# Designing a minibinder for an HK97-gp10 tail component

The target is a bacteriophage HK97-gp10 tail component from Bacillota, possibly a single domain of it: MELININDLAAALAEELQNYSANAADEIKKAVDIVADEVNQEIKNHITFKQRPGGKYVKAFRLKTSYESKFDKRKTWYVADGQHRLTHLLENGHALCQGGRAGAFPHIKYGEELAQERMEELAREAIEDANRR

The starting binder has 63 residues: MDDADQRIFFFATRDDDDDDDDGYNAIVFTYTVDLRGGYLEMRAKVFPGVSRETLAELLRELR

Folding the sequences together gives this model.
């Protein structure tokens, strides 16, 4: 009995079962692109804290494709330019040097919630469209 | 929310043209949030033409 992680299992299955419709896989991968763009906008829409003129945090939001193959796509939303150090502090609040706490400014959680909902919706639509052929 | 929150969604659909056990499409969605790293990762992976037995194996591996 051998333990297989998700990535190794996915590769073995894809190699063994290569009768998949390219259209369905392509539509599922497009869903990731759509959701990534929506996540970026949703997070921006939940920025309620004031930034200085020329503020760096929102300007550091990036999207990248971390991996792509015929049946697999991974997109990453991230905060660049060293600004990532602020993310958990803003999201959860933090202790102040003089005492007390800075309040929380949730924004990442809304992107996460949108990603969950939209990935499911678009995946169902892509599967249904592919099956109609 | 934890620093490394991961959610996995699994769908199994049946191709109407296939009466065999190998007519399922398994779709795995994963997202990961790392607040200290300042990122949210979104992944979709498709496993076409899987058997019912293979779906059971995928479910065990995704726990």
């Amino acid at each position: 009995m051998e333990l297989i992680n998700i990535n190794d299992l996915a590769a073995a299955l894809a190699e063994e079962l290569q009768n998949y419709s390219a259209n369905a896989a392509d539509e599922i991968k497009k869903a990731v692109d759509i959701v990534a763009d929506e996540v970026n906008q949703e997070i921006k829409n939940h920025i309620t804290f004031k930034q200085r003129p020329g503020g760096k945090y929102v300007k550091a939001f990036r999207l990248k494709t971390s991996y792509e193959s015929k049946f697999d796509k991974r997109k990453t939303w991230y905060v660049a330019d060293g600004q990532h150090r602020l993310t958990h502090l803003l999201e959860n609040g933090h202790a102040l040097c003089q005492g007390g706490r800075a309040g929380a400014f949730p924004h990442i959680k809304y992107g996460e919630e949108l990603a969950q909902e939209r990935m499911e919706e678009l995946a169902r639509e892509a599967i249904e469209d592919a099956n109609r052929r | 929310m934890d620093d490394a929150d991961q959610r996995i969604f699994f769908f199994a659909t049946r191709d109407d043209d296939d009466d065999d056990d190998d007519g399922y499409n398994a779709i795995v969605f994963t997202y990961t949030v790392d607040l200290r790293g300042g990122y949210l990762e979104m992944r979709a992976k498709v496993f076409p033409g899987v058997s019912r037995e293979t779906l059971a194996e995928l479910l065990r591996e995704l726990r």

The binder's third strand pairs with a target strand running from about Phe71 to Val79. Its first two strands lie across the target helix spanning Ile108 to Ile127, and a loop reaches the target's His88. Every structure and binding effect described here is a computed prediction, with nothing measured.

Changes name binder residues, and the partners they touch belong to the target. Each round is compared with the current lead, and its changes are dropped unless said to be kept.

## The paired strand

Round 1 makes Gly38Lys/Arg43Gln. Gly38 forms a backbone hydrogen bond with Val79, while Arg43 salt-bridges Asp72 but sits near the like-charged Arg74. In the model, the pair hurts binding. Gln43 hydrogen-bonds to both charged residues, but Lys38 loses the backbone bond and the neighboring loop releases His88. Position 38 may have little room for a side chain.

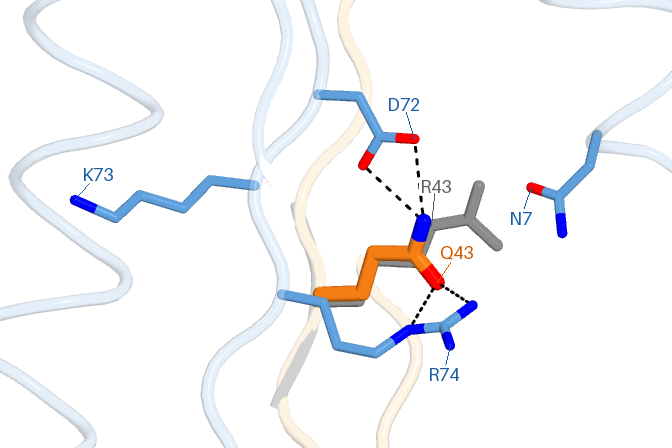
Arg43Gln near Asp72 and Arg74, with the old side chain gray, the new one orange and target residues blue. Here and below, any dashes link polar atoms that lie close in one sampled model; a bond that most other predictions lack is treated as absent in the text.

Round 2 makes Glu41Ser/Arg43Glu, where Glu41 hydrogen-bonds to Thr76 and Arg43 pairs with Asp72. Predicted affinity exceeds that of the current lead, and both changes are kept. The pose shifts, Ser41 retains the Thr76 bond and touches Arg74, and Glu43 salt-bridges Arg74 despite lying near Asp72. The pair may suit Arg74 better, though neither change is isolated.

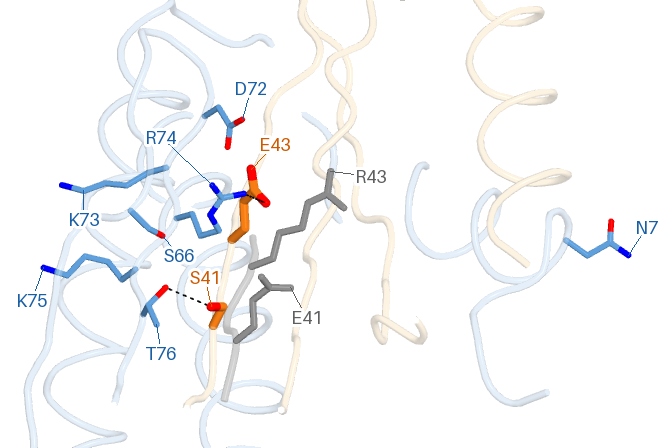
Glu41Ser/Arg43Glu beside Asp72, Arg74 and Thr76.

Round 3 makes Asp15Ile/Glu43Asn/Val46Leu. Asp15 has no lasting partner, Glu43 pairs with Arg74, and Val46 touches Ala25, Ile28 and Phe71. The computed verdict is neutral. Ile15 grazes Leu17 and Tyr20, Leu46 trades Ile28 for Ala24, and Asn43 hydrogen-bonds to Asp72 and Arg74, suggesting that the salt bridge is replaceable.

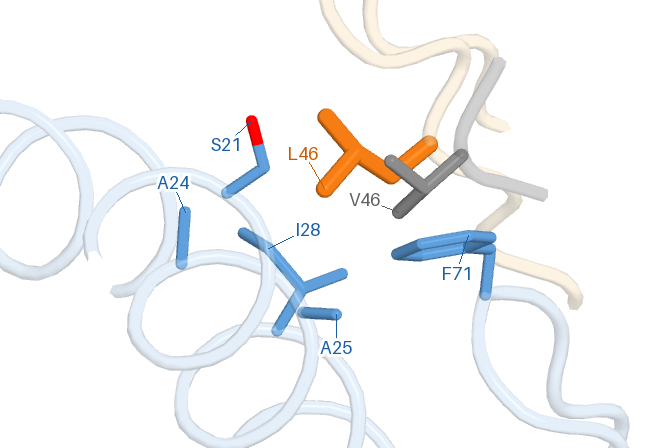
Val46Leu among Ala24, Ala25, Ile28 and Phe71.

## The loop and the sheet

Round 4 makes Arg7Gly/Arg36Gln. Arg7 only brushes Gln116 and Glu120 in this pose, and Arg36 hydrogen-bonds to His88. Modelled binding is neither helped nor hurt. Gly7 touches nothing and Gln36 rests on His88 without the bond, which therefore seems dispensable.

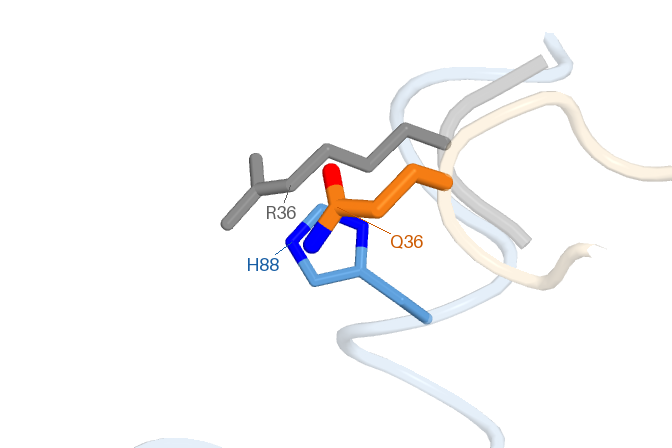
Arg36Gln beside His88.

Round 5 makes Gln6Glu/Asn25Ala/Leu40Tyr. Gln6 is free, Asn25 grazes Tyr20, and Leu40 lies against Gly111 and Glu112 while its backbone bonds to Trp77. Expected affinity roughly equals the current lead's. Tyr40 keeps that bond and contacts Glu112 and Ala115, so a ring apparently fits. The other two positions remain peripheral.

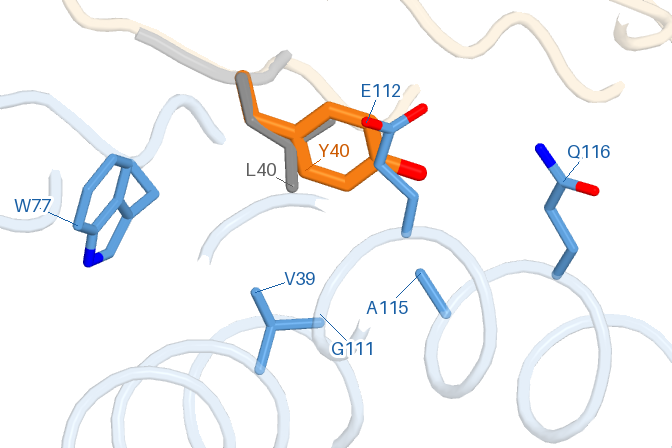
Leu40Tyr near Trp77, Glu112 and Ala115.

Round 6 makes Glu43Asp/Ala44Gly/Lys45Arg. The old residues respectively pair with Arg74, bond to the Lys73 backbone and touch Asp72. The prediction is neutral. Those interactions survive and Arg45 adds a salt bridge to Asp72. In a shifted pose, binder Met1 reaches the target while Phe11 loses contact, so gains and losses may cancel.

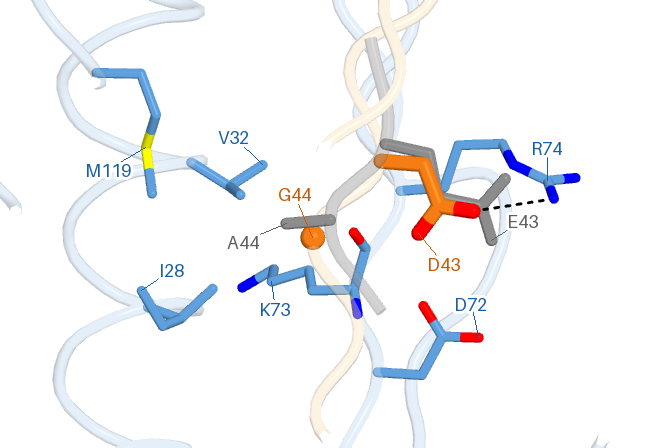
Glu43Asp/Ala44Gly along Asp72, Lys73 and Arg74.

Round 7 makes Phe11Tyr/Tyr31Met/Leu35Met. Phe11 touches Ile127, Tyr31 covers Ala115, Gln116 and Met119, and Leu35 meets His88, Glu91 and Ile108. These have little effect on predicted binding. The pose moves, Tyr11 disengages, and Met31 contacts Glu112 and Ala115. Met35 retains leucine's partners and adds a backbone bond to His88, perhaps offsetting the loss.

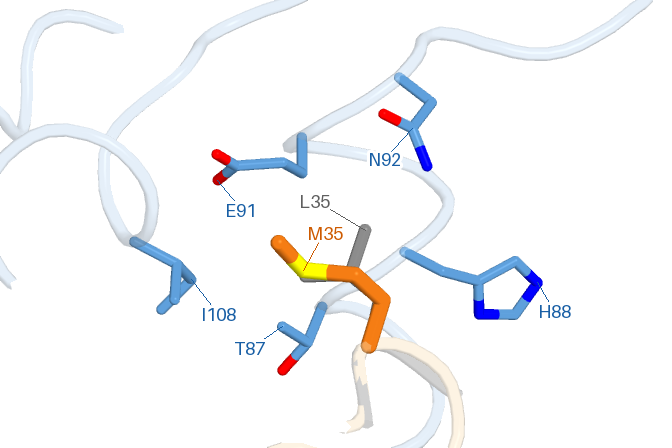
Leu35Met among His88, Glu91 and Ile108.

Round 8 makes Asp5Ala/Pro48Ser. Asp5 hydrogen-bonds to Gln116 near the like-charged Glu112, and Pro48 rests on Phe71. Computed affinity about matches the current lead's. Neither replacement holds a contact, but the pose shifts and binder Met1 reaches Glu91, Asn92 and Ile108, which may compensate.

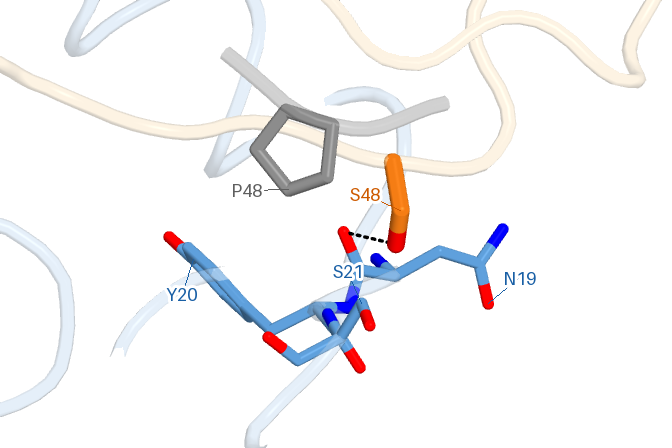
Pro48Ser near Tyr20 and Ser21, with the old binder laid onto the new pose.

## The long helix and the strand edge

Round 9 makes Thr13Lys/Asp16Thr/Tyr31Ile. Thr13 touches Tyr20, Asp16 is free, and Tyr31 spans Ala115, Gln116 and Met119. The modelled verdict is favorable, and all three are kept. Lys13 reaches Ile127, Ile31 sits on Ala115 and Gln116, and Thr16 stays free. Compact, strand-favoring isoleucine may help the sheet settle into its new pose. Binder Met1 engages too, though that brought no net gain in rounds 6 and 8.

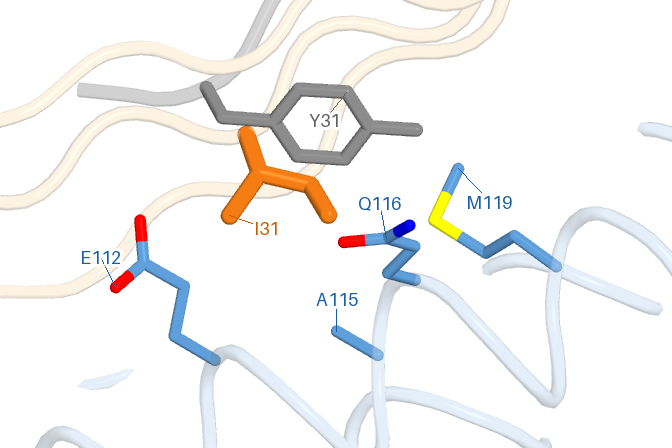
Tyr31Ile against Ala115, Gln116 and Met119.

Round 10 makes Arg7Ile/Val33Thr/Leu62Gln. Arg7 now salt-bridges Glu112 and hydrogen-bonds to Gln116, Val33 touches Ile108 and Glu112, and Leu62 touches Ile6. The set is predicted to hurt binding. Ile7 and Gln62 have no partners, Thr33 bonds to Glu112 but leaves Ile108, and binder Met1 detaches. Both lost charge pairing and lost nonpolar contact could contribute.

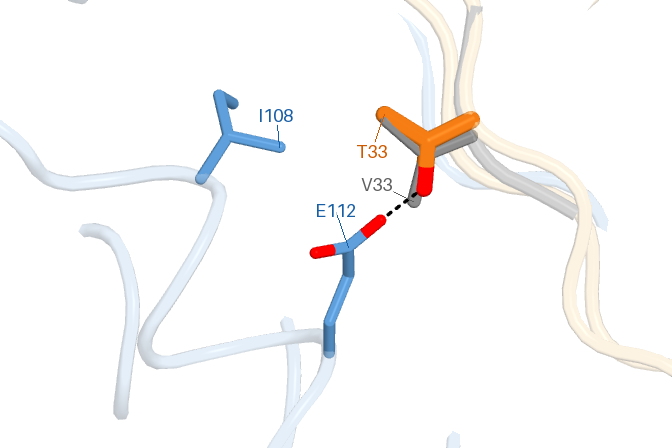
Val33Thr beside Ile108 and Glu112.

Round 11 makes Tyr39Phe/Glu43His. Tyr39 lies over Thr76 and Tyr78, and Glu43 pairs with Arg74. Predicted affinity is level with the current lead's. Phe39 keeps both partners, so the hydroxyl seems unnecessary. His43 hydrogen-bonds to Asp72, again suggesting that several polar residues can serve here.

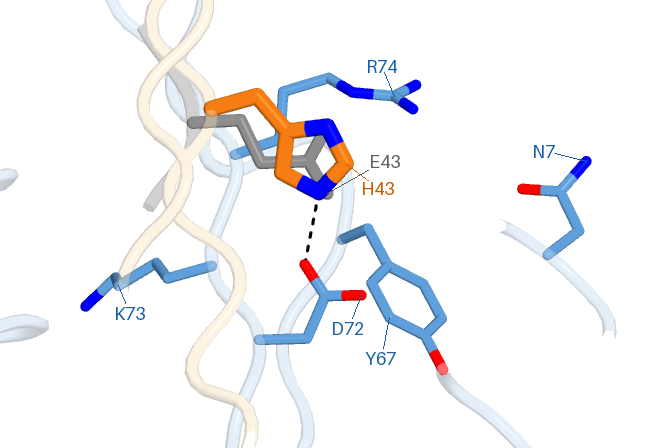
Glu43His between Asp72 and Arg74.

Round 12 makes Phe9Met/Phe29Val/Val46Leu. Phe9 touches Gln116, Phe29 touches Met119, and Val46 meets Ala25, Ile28 and Phe71. The computed verdict is favorable, and all three are kept. Met9 extends across Gln116, Met119 and Glu120, Val29 retains Met119, and Leu46 reaches Ala24 as binder Ala44 picks up Ile28. Val46Leu was part of a neutral round earlier, so replacing the two rings with closer-fitting chains is a plausible, unproven explanation.

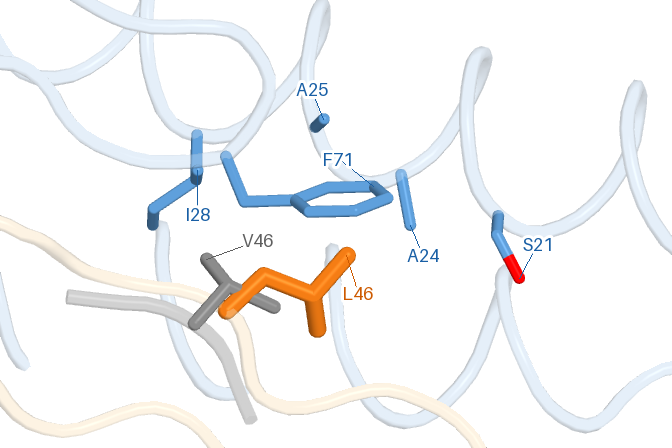
Val46Leu beside Ala24, Ala25 and Phe71.

Round 13 makes Arg7Leu/Met9Ala/Arg14Ile. Arg7 holds Glu112 and Gln116, Met9 spans Gln116 to Glu120, and Arg14 skims Asn131. Modelled binding suffers badly. Leu7 touches only Gln116, Ala9 scarcely reaches Glu120, Ile14 is free, and binder Met1 lets go. Removing the salt bridge and methionine together probably loosens the first strand.

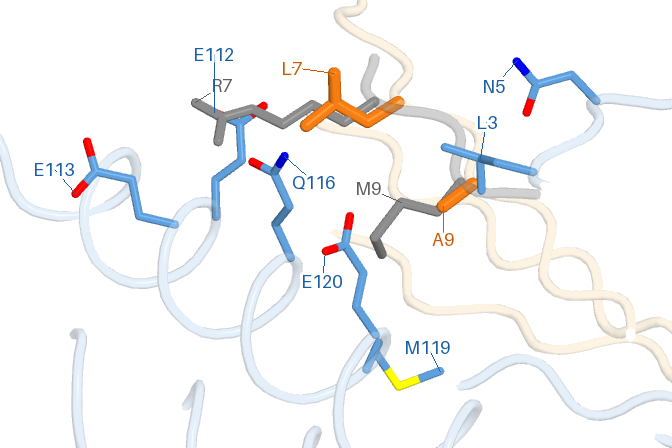
Arg7Leu/Met9Ala facing Glu112, Gln116, Met119 and Glu120.

Round 14 makes Arg7Lys/Lys13Arg/Ser41Thr. Arg7 binds Glu112 and Gln116, Lys13 touches Ile127 and Glu128, and Ser41 touches Arg74 and Thr76. Expected affinity is about equal to the current lead's. Lys7 still lies against both partners without a salt bridge, Arg13 retains Ile127, and Thr41 keeps serine's contacts. Similar charge and shape seem sufficient.

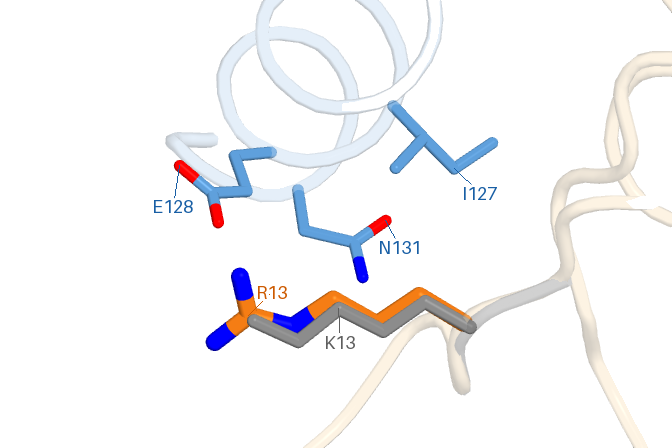
Lys13Arg near Ile127 and Glu128.

Round 15 makes Asp3Asn/Ile27Val. Asp3 brushes His88 and Asn92, while Ile27 nests among Ile28, Ala126 and Ile127. The prediction is unfavorable. Asn3 has no partner, Val27 loses Ala126, and binder Met1 sheds contacts. Valine may underfill this nonpolar patch, though a disturbed N-terminus could also be responsible.

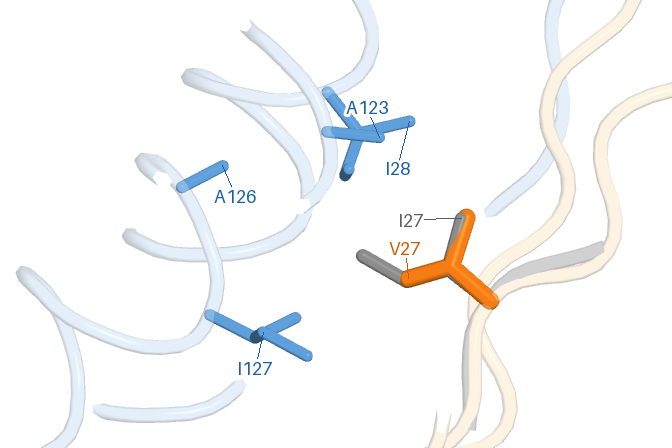
Ile27Val among Ile28, Ala126 and Ile127.

## Between the target's strand and helices

Round 16 makes Leu40Phe/Ala44Glu/Leu46Gln. Leu40 contacts Val39, Gly111 and Glu112, Ala44 touches Ile28, and Leu46 meets Ala24, Ala25 and Phe71. Binding is computed to weaken. Phe40 reaches further, to Ile43, Trp77 and Ile108. Glu44 presses against Ile28 and Val32, and Gln46 hydrogen-bonds to Tyr20 and the Ala25 backbone. Since tyrosine was tolerated at 40, the likelier cost is placing polar groups against nonpolar surface at 44 and 46.

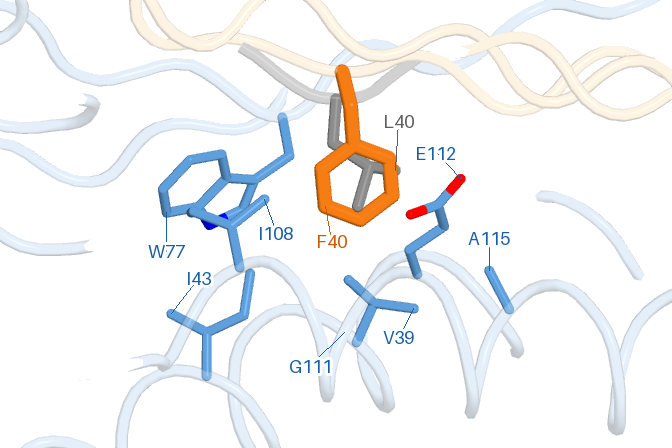
Leu40Phe among Val39, Ile43, Trp77 and Ile108.

Round 17 makes Tyr39Phe/Met42Gln. Tyr39 covers Thr76 and Tyr78, and Met42 contacts Val35, Ala36, Val39 and Ala115. Modelled affinity stays close to the current lead's. Phe39 keeps its partners. Gln42 touches Ala36 and Met119 and adds a hydrogen bond to the Lys75 backbone, which may repay the lost packing.

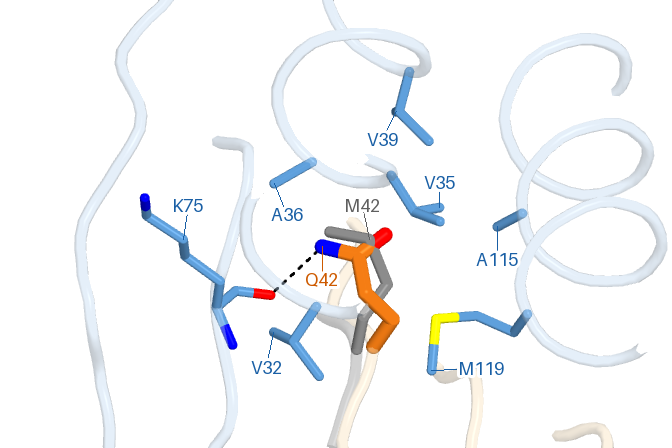
Met42Gln near Ala36, Lys75 and Met119.

Round 18 makes Asp3Tyr/Arg7Asn/Leu40Thr. Asp3 skims His88 and Asn92, Arg7 holds Glu112 and Gln116, and Leu40 lies among Val39, Gly111 and Glu112. The computed verdict is strongly unfavorable. The pose shifts, Tyr3 is free, Asn7 leaves the long helix, and Thr40 retains only Trp77. Shorter side chains at 7 and 40 probably remove two supports at once.

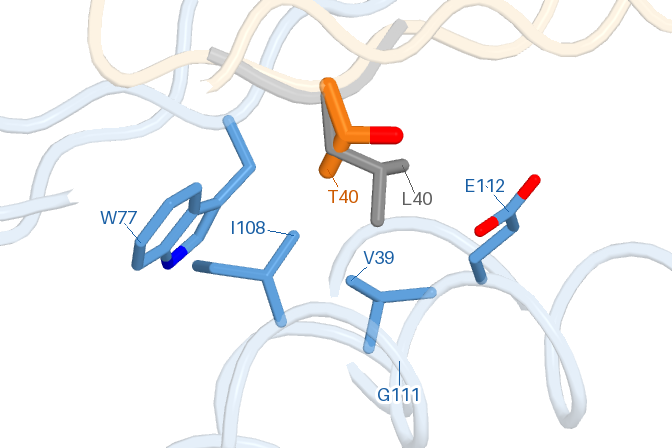
Leu40Thr near Val39, Trp77 and Gly111.

Round 19 makes Met9Arg/Phe11Arg/Leu40Gln. Met9 spans Gln116 to Glu120, Phe11 covers Glu120, Ala123 and Arg124, and Leu40 sits among Val39, Gly111 and Glu112. Predicted binding is severely hurt. No reliable bound arrangement emerges, so contacts cannot explain the result. Replacing three nonpolar interface residues with charged or polar ones is a plausible cause.

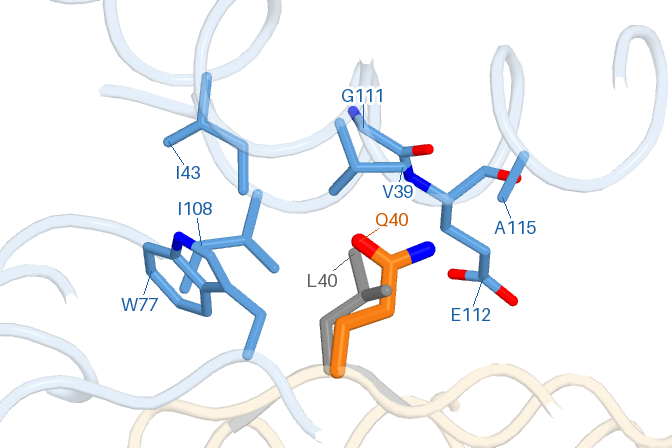
Leu40Gln near Val39, Trp77, Gly111 and Glu112.

## What this target wants

The best design comes from round 12 and carries Phe9Met/Thr13Lys/Asp16Thr/Phe29Val/Tyr31Ile/Glu41Ser/Arg43Glu/Val46Leu. It is predicted to bind far better than the start, with a confidently modelled interface: MDDADQRIMFFAKRDTDDDDDDGYNAIVVTITVDLRGGYLSMEAKLFPGVSRETLAELLRELR

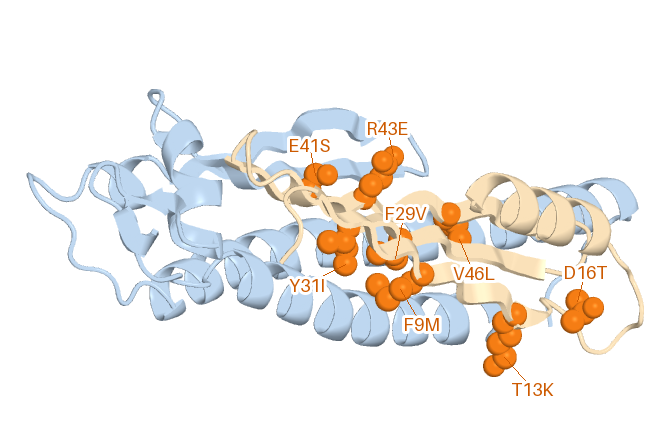
The final complex, with the target pale blue, the binder pale orange and side chains that differ from the start shown as orange spheres.

The predictions favor a binder strand whose backbone pairs with the target at positions 38, 40, 42, 44 and 46. They favor glycine at 38, a large hydrophobic residue at 40, a small residue at 44 and a branched aliphatic one at 46. Position 42 accepts methionine or glutamine, and 39 either tyrosine or phenylalanine. Facing the target's Asp72 and Arg74, position 43 tolerates several acidic or neutral polar residues, alongside serine or threonine at 41.

Over the target's long helix, the models favor the binder's Met9, Phe11, Ile27, Val29, Ile31 and Val33, with leucine or methionine at 35. Once the sheet adopts its later pose, they also favor a long, positive side chain at 7, near the target's Glu112.

Because changes come in groups, individual assignments remain inferences. The predictions argue against removing the charge at 7, shortening 9 or 27, enlarging 38, and putting polar side chains at 40 or against the nonpolar surface facing 44 and 46.